# Mutating an antibody Fv against a Paraburkholderia NinX family protein

The target is a phage protein of the NinX family, from Paraburkholderia.

Target sequence: MYVDELKGAWLDYWVGRAEGDSNLKMPLESAPDRKYSSDAALAKPIIDRQRIYIGSICDAELGNQSIACIGETDGRHLPLSADCFCLGDTDLEAAMRCYVYRTYGPDVA

Starting Fv, with VH and VL each numbered sequentially: VH: EVQLVQSGAEVKKPGASVKVSCEASGYKSDLYLINWVRQATGQGPEWMGWMNLSSGVTGYAQKFQGRVTLTGDTSISTAYMELSSLRSEDTAVYYCARALKFVDGEYLNYFDLWGRGTLVTVSS VL: DIVMTQSPSILSASVGDRVTITCRASQTIDDKLAWYQQKPAEAPKLLIYKASILQSGVPSRFSGSGSGTEFTLTISSLQPDDFGIYYCQQGELDSPNFGQGTKVEIK

Folding the sequences together gives this model.
Amino acid sequence: MYVDELKGAWLDYWVGRAEGDSNLKMPLESAPDRKYSSDAALAKPIIDRQRIYIGSICDAELGNQSIACIGETDGRHLPLSADCFCLGDTDLEAAMRCYVYRTYGPDVA
Amino acid sequence: EVQLVQSGAEVKKPGASVKVSCEASGYKSDLYLINWVRQATGQGPEWMGWMNLSSGVTGYAQKFQGRVTLTGDTSISTAYMELSSLRSEDTAVYYCARALKFVDGEYLNYFDLWGRGTLVTVSS
Amino acid sequence: DIVMTQSPSILSASVGDRVTITCRASQTIDDKLAWYQQKPAEAPKLLIYKASILQSGVPSRFSGSGSGTEFTLTISSLQPDDFGIYYCQQGELDSPNFGQGTKVEIK
């Protein structure tokens, strides 16, 4: 699965794996307990710890989306040469994709 | 690895055209624009134009409008700069460089990655 | 077009010196300014963007300041690797013009 396409339960699952959550189950029939990509209280500690920058992109082809990245800065400014940039329909989706991408690379299998 | 790889040096006569290539690799190129900048010996860099490789949309510096054509081939992630009606004053190193697309309502025309340059010599 | 003017054109300095280069824009560009370093036979290298943000991998002895029309690049303690030509560049849409350059050479 490409990280840039992860959403909902599958994105939450892979974030849970990166966090080392116990008793984690593949979301084949039910959603994971921890909904990292839609629950700010769960996502914010990850965003703060990883120093994830969250912004917005507006482009003719990419449309209007959230963009997230991790790079060598003070964590408050957009790093131009970030190791990863991920898009999402929401800030949390973009940020959690970025965390998974940084942890596992572009493809999780 | 993250890089921009340019084609080799060119020697041209006045009135000819030159086409320089720039292949992007190792990064999400749809998040960036490819820019072209030239530099004559002892001179500062001179911006020529930008191209969105994925859409084919371009913008040209006024000085080069009508002589420069920017094109691309998305299947090989390659941008091309063609300069026509060459003159001796066009002798320069031609660089490609990337800039992030428009983010957070701001223009991000900062060139964080450059090709190594292509020397174009125009002489009789 | 916005014209970028640097001063001085040539700066002679010794290792360990504090070096200051200035850049003036012909009209306000807010904080949309970059600084580049260029060594002989090499492409320019981005040092500073958005007037004051240090690019990843650039030593902390480099710093930038300013907004509007007046900008400064400072090297707190010049190192042998810092000799070269420095360019400012406005980051506004349409015409990202460069300054004419400042050569930093050994005294």

Every structure, gain, loss and neutral result described here is a computational estimate rather than a measurement.

## 1. VH K101->H

In summary, VH K101->H is a large predicted setback relative to the starting design, which remains the reference. This CDR-H3 lysine forms salt bridges with target D59 and E61, whereas the histidine candidate cannot be placed reliably on the target. Histidine is shorter and mostly uncharged, so it probably lacks both the reach and the charge for this acidic loop.

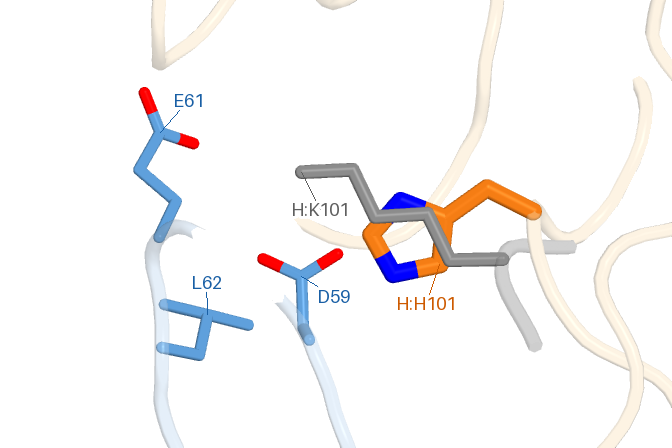
VH K101->H, with the old side chain in gray, the new one in orange and target D59, E61 and L62 in blue. In every panel, a dashed line is a polar contact in that particular model; the text counts only contacts that most of the models share.

## 2. VH L100->T, VL Y49->I and VL I53->Q

The predicted outcome of VH L100->T with VL Y49->I and I53->Q is a large loss of binding. In the reference, VH L100 rests against target L78, L80 and F85, VL Y49 engages target L78 and L80, and VL I53 meets target H77. The candidate has no dependable binding geometry. Reduced hydrophobic coverage is a plausible cause, but no single mutation can be blamed.

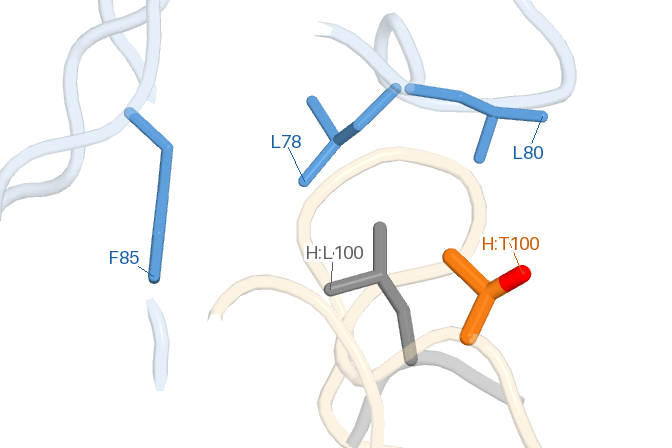
VH L100->T beside target L78, L80 and F85.

## 3. VH L31->V

Computationally, the candidate carrying VH L31->V binds less favorably than the reference. The CDR-H1 leucine lies against F85 and L87 on a target strand, and with valine the arrangement of the complex becomes uncertain. Valine is still hydrophobic but is one carbon shorter, which suggests that reach matters here.

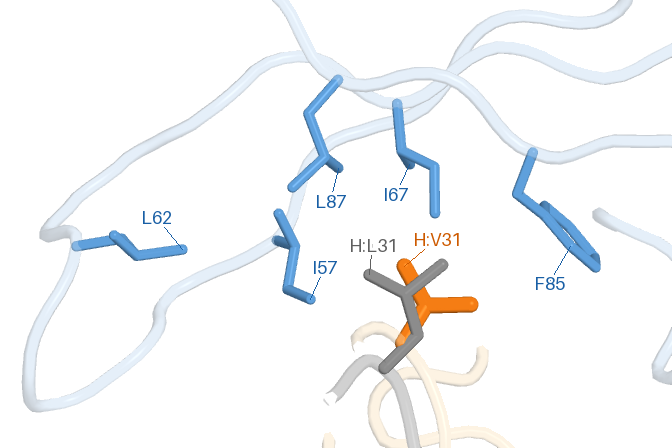
VH L31->V among target I57, L62, I67, F85 and L87.

## 4. VH L31->Q

VH L31->Q amounts to a large predicted setback. Glutamine offers more length than valine, but brings a polar amide to the spot where leucine meets target F85 and L87, and no trustworthy pose emerges. Taken together, the two substitutions suggest that this site needs both reach and nonpolar character. The leucine stays.

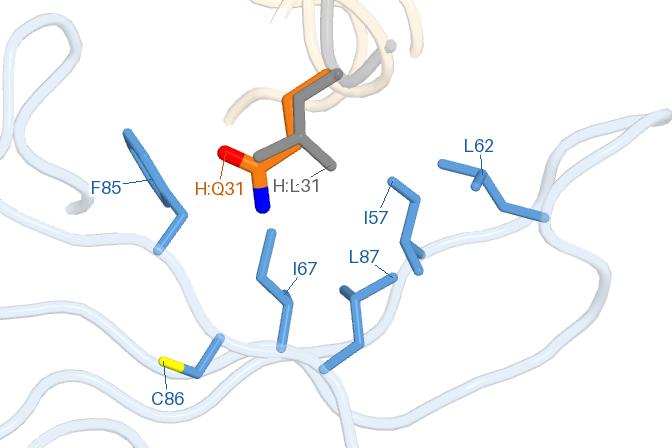
VH L31->Q laid onto the reference pose, with target residues including L62, F85 and L87.

## 5. VH L100->K

The expected result of VH L100->K is a large loss of binding. The CDR-H3 leucine sits against target L78, L80 and F85, while the lysine candidate finds no well-defined placement. Burying a charge among these oily side chains would mean stripping away its water without compensation, a likely source of the penalty.

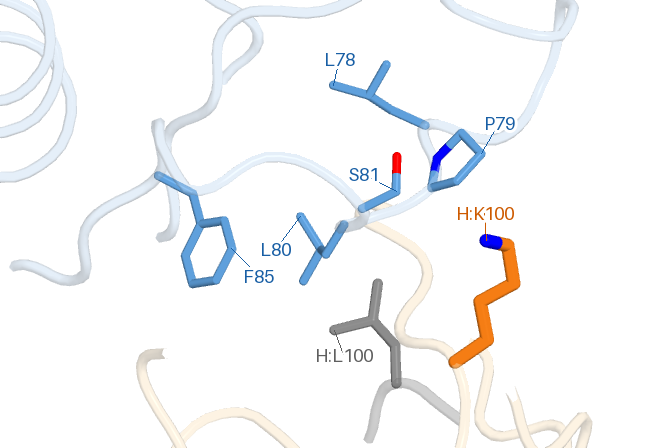
VH L100->K with target L78, P79, L80, S81 and F85.

## 6. VH V57->D

In the calculations, the candidate with VH V57->D binds more favorably than the reference. Neither valine nor aspartate at this CDR-H2 position touches the target consistently, and nearby VH S55 loses its hydrogen bond to target E61. The contacts therefore do not explain the gain. The mutation is carried forward in the new reference.

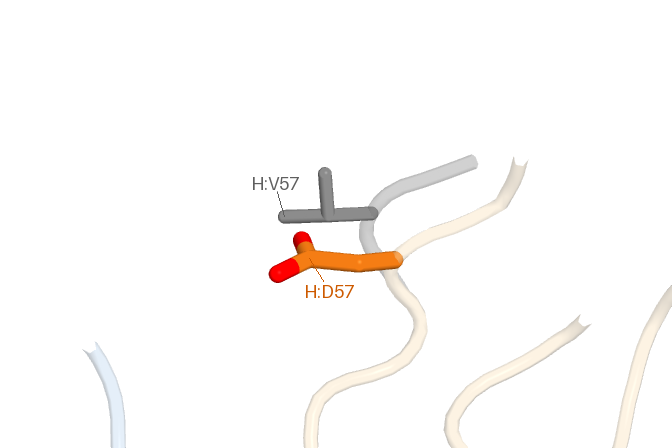
VH V57->D, with no target residue close enough to be drawn.

## 7. VL Y49->W

For VL Y49->W, the prediction is an improvement. The framework tyrosine hydrogen bonds to the backbone of target L78 and leans on target L80. Tryptophan gives up the hydrogen bond but keeps the L80 contact. Its broader ring may cover that hydrophobic side chain well enough to outweigh the loss. The reference now includes VL W49.

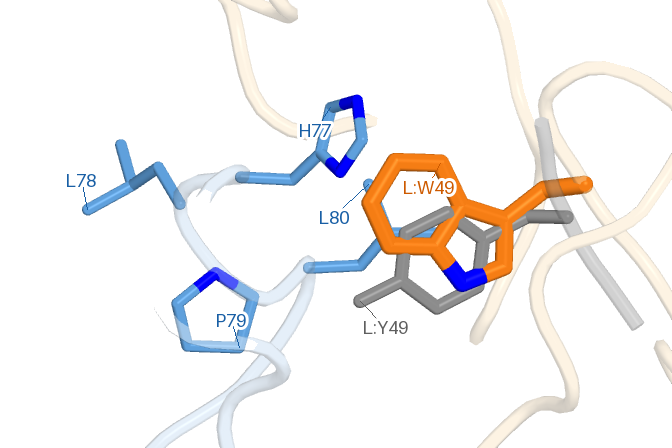
VL Y49->W alongside target H77, L78, P79 and L80.

## 8. VH Y32->W

The modelled outcome of VH Y32->W is a large loss of binding. In CDR-H1, tyrosine hydrogen bonds to the backbone of target L80, while tryptophan instead lies against target F85. VL W49 gains contact with target H77, but VH Y107 loses a hydrogen bond to the backbone of target A60. Here a larger ring apparently cannot make up for a well-placed hydroxyl, so the same substitution can help at one site and hurt at another.

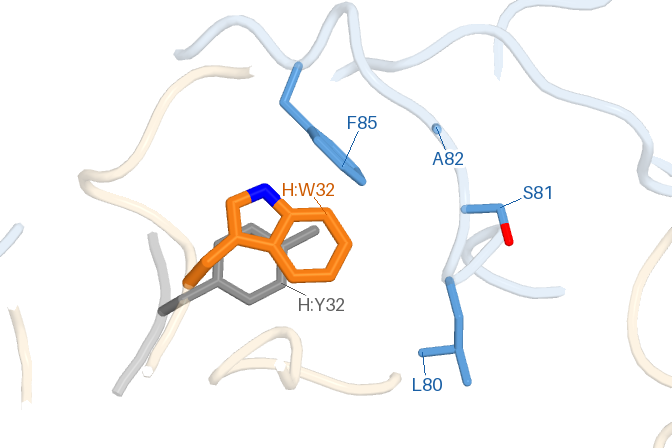
VH Y32->W near target L80, S81, A82 and F85.

## 9. VH D112->G

Computationally, the Fv carrying VH D112->G binds far less favorably than the reference. The CDR-H3 aspartate rests on target L80, whereas glycine only grazes L80 and S81. The binder shifts, and VH K28 loses its salt bridge to target D4, its hydrogen bond to the F85 backbone and its contact with Y101.

VH Y32 picks up interactions with target F85, but VH D57 now approaches the like-charged target E61. Glycine may loosen the base of CDR-H3, with effects across the interface.

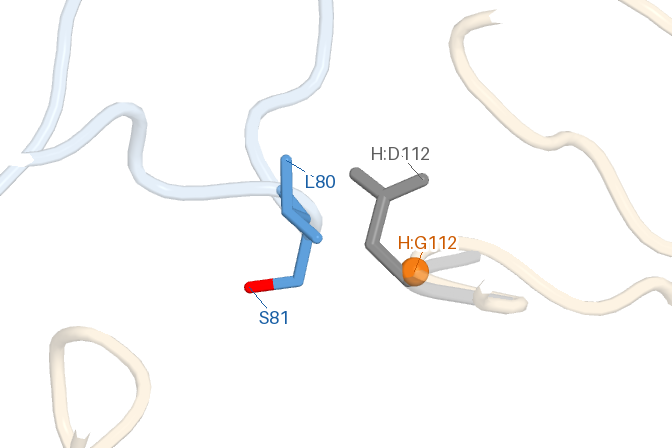
VH D112->G near target L80 and S81, with the old binder laid onto the new pose.

## 10. VH V103->Y

In short, VH V103->Y is a predicted setback. In the current reference, this CDR-H3 valine contacts target L80. Tyrosine meets target H77 and L78 instead, and VL S56 loses its hydrogen bond to target E72. The bulkier side chain seems to trade useful interactions for less useful ones, and valine is retained.

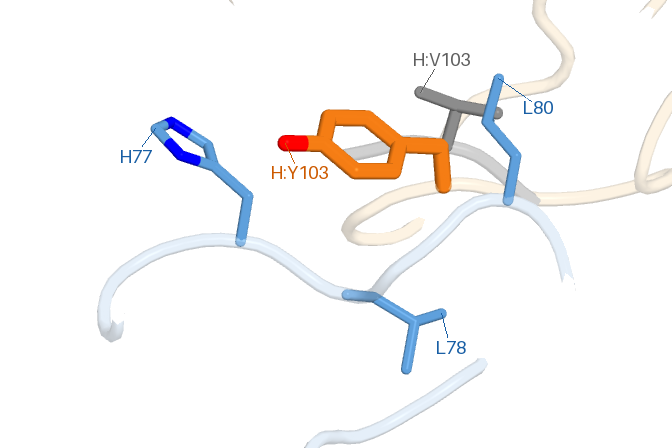
VH V103->Y beside target H77, L78 and L80.

## 11. VH L100->F

The outcome of VH L100->F is a predicted gain in binding. Phenylalanine contacts target L78, L80 and F85, just as leucine does. VH F102 gains contact with target D59 and L62, although the salt bridge from VH K101 to target D59 and the hydrogen bond from VH Y107 to the target A60 backbone disappear.

An aromatic ring probably fills this hydrophobic patch more completely, consistent with the poor result for lysine. This candidate becomes the reference.

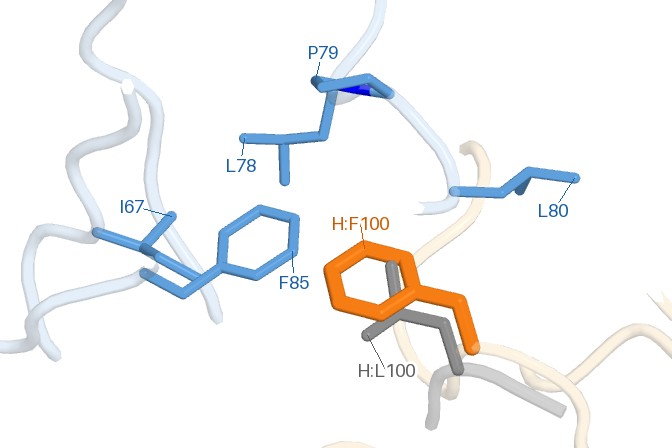
VH L100->F among target I67, L78, P79, L80 and F85.

## 12. VH D112->T

The candidate with VH D112->T is computed to bind much less favorably than the reference. Aspartate lies against target L80, but threonine leaves the complex without a reliable geometry. Since glycine also fares badly, aspartate's particular shape or charge may support CDR-H3 in a way that its target contact alone does not reveal.

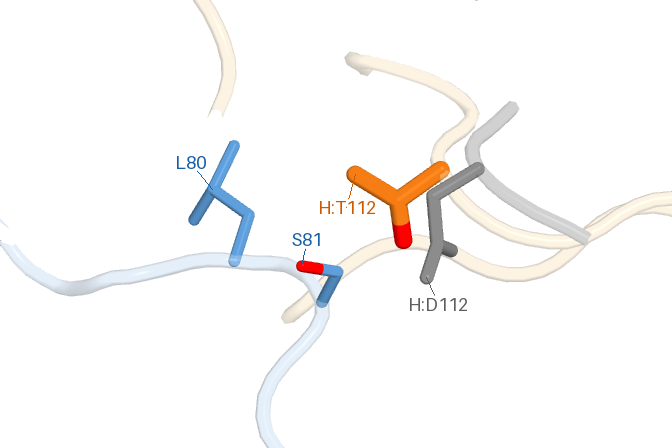
VH D112->T next to target L80 and S81.

## 13. VH Y110->F

VH Y110->F comes out as a neutral change in the predictions. Either ring at this CDR-H3 position only brushes target L80, so the hydroxyl appears dispensable. Target H77 gains a hydrogen bond with VH D104 and contact with VL W49, while losing contact with VL K50. The reference is unchanged.

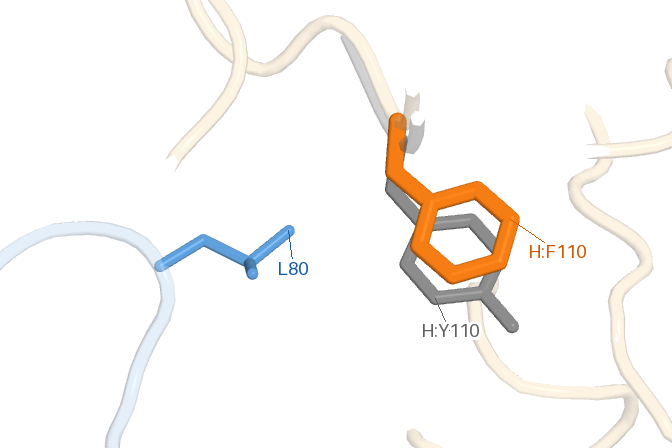
VH Y110->F with target L80.

## 14. VH D30->N

The computed outcome of VH D30->N is no real change in binding. Aspartate and asparagine are similar in shape, and both make only glancing contact with target L62 from CDR-H1. Removing the charge seems to matter little on its own, and the candidate is not adopted.

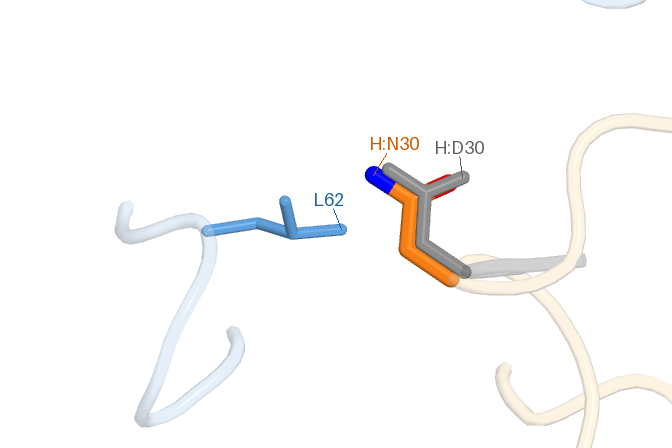
VH D30->N near target L62.

## 15. VH S29->K

Computationally, the candidate carrying VH S29->K binds comparably to the reference. Neither residue at this CDR-H1 position makes lasting contact with the target, so the added positive charge presumably finds no partner. Serine stays.

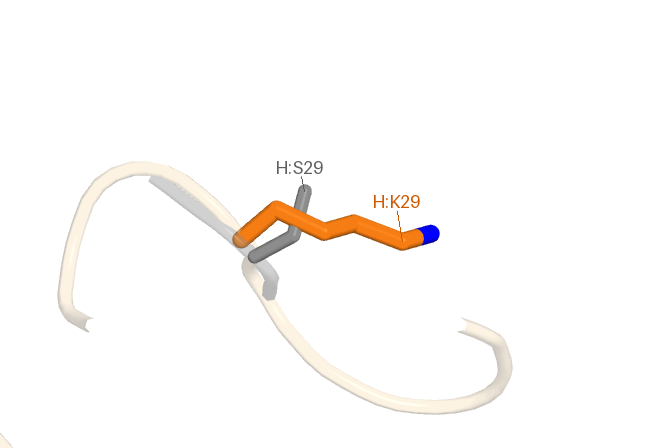
VH S29->K, with no target residue near enough to show.

## 16. VH D30->N, VH N52->S and VH Y110->F

Taken together, VH D30->N, N52->S and Y110->F are a predicted improvement. VH N30 now settles against target L62. In CDR-H2, S52 only skims target E61, to which asparagine forms a hydrogen bond, and VH F110 remains at the fringe of target L80.

Elsewhere, VH K101 recovers its salt bridge to target D59, VH L31 gains contact with target L87, and VH D104 hydrogen bonds to target H77. Contacts from VH F102 to target L62 and from VL K50 to target H77 are lost.

D30->N and Y110->F are each neutral alone, but N52->S is not tested separately, so the gain could come from it or from the combination. All three enter the reference.

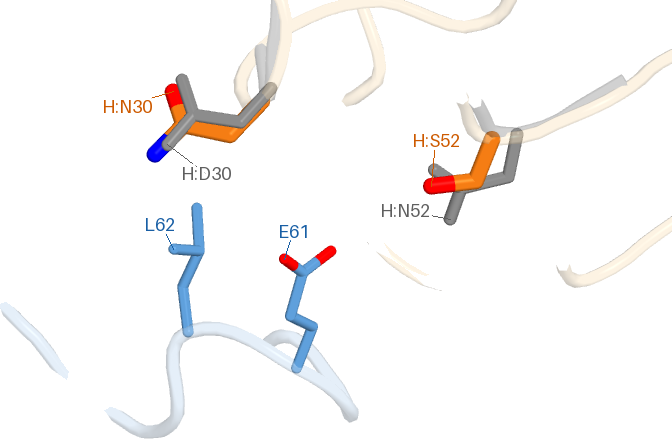
VH D30->N and N52->S with target E61 and L62.

## 17. VH N30->F, VH Y32->I and VH F102->I

The predicted result of VH N30->F, Y32->I and F102->I is a large loss of binding. In the reference, VH N30 contacts target L62, VH Y32 bonds to the target L80 backbone, and VH F102 lies on target I57 and D59. The candidate's placement is too uncertain to read. Losing the tyrosine hydroxyl would fit the result for Y32->W, but the effects cannot be separated.

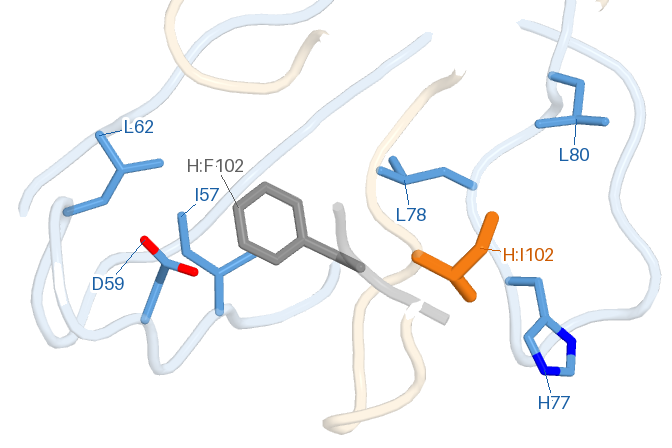
VH F102->I among target residues including I57, D59 and L62.

## 18. VH S55->G

As modelled, the Fv with VH S55->G binds about as well as the reference. The CDR-H2 serine hardly reaches target E61, whereas glycine hydrogen bonds to it through the backbone, and VH S52 also gains a bond to it. However, VH D57 comes close to that same glutamate, and charge repulsion may cancel the benefit. The reference stands.

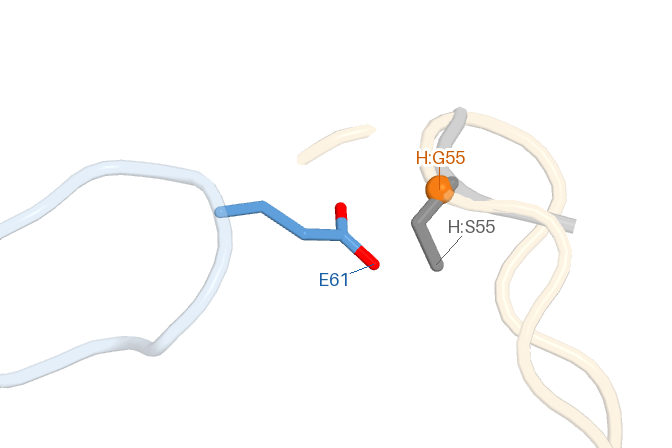
VH S55->G beside target E61.

## The final design and what the target favors

The best design is candidate 16, which is predicted to bind far better than the start. It carries VH D30->N, N52->S, V57->D, L100->F and Y110->F, together with VL Y49->W.

Final sequence: VH: EVQLVQSGAEVKKPGASVKVSCEASGYKSNLYLINWVRQATGQGPEWMGWMSLSSGDTGYAQKFQGRVTLTGDTSISTAYMELSSLRSEDTAVYYCARAFKFVDGEYLNFFDLWGRGTLVTVSS VL: DIVMTQSPSILSASVGDRVTITCRASQTIDDKLAWYQQKPAEAPKLLIWKASILQSGVPSRFSGSGSGTEFTLTISSLQPDDFGIYYCQQGELDSPNFGQGTKVEIK

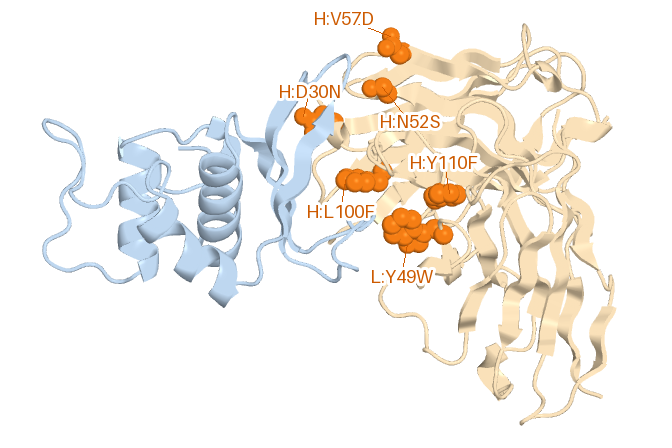
The whole final complex, with the target in pale blue, the binder in pale orange and side chains that differ from the start as orange spheres.

The predictions favor generous hydrophobic coverage of target L78, L80, F85 and L87. Among the residues tried, that means phenylalanine at VH 100, tryptophan at VL 49 and leucine at VH 31, with the compact valine kept at VH 103.

They also favor specific polar residues: lysine at VH 101 for target D59 and E61, tyrosine at VH 32 for the target L80 backbone, and aspartate at VH 112. The final model pairs VH K28 with target D4, VH F102 with I57 and D59, VH D104 with H77, VH Y107 with D59 and VL S56 with E72, though none of these binder positions is tested alone. VH D57 is favored without an evident contact, and VH N30, S52 and F110 are favored as a set.

The changes to avoid, according to the predictions, are a shorter or polar residue at VH 31, a positive charge at VH 100, loss of the long cationic side chain at VH 101, extra bulk at VH 32 or 103, and glycine or threonine at VH 112.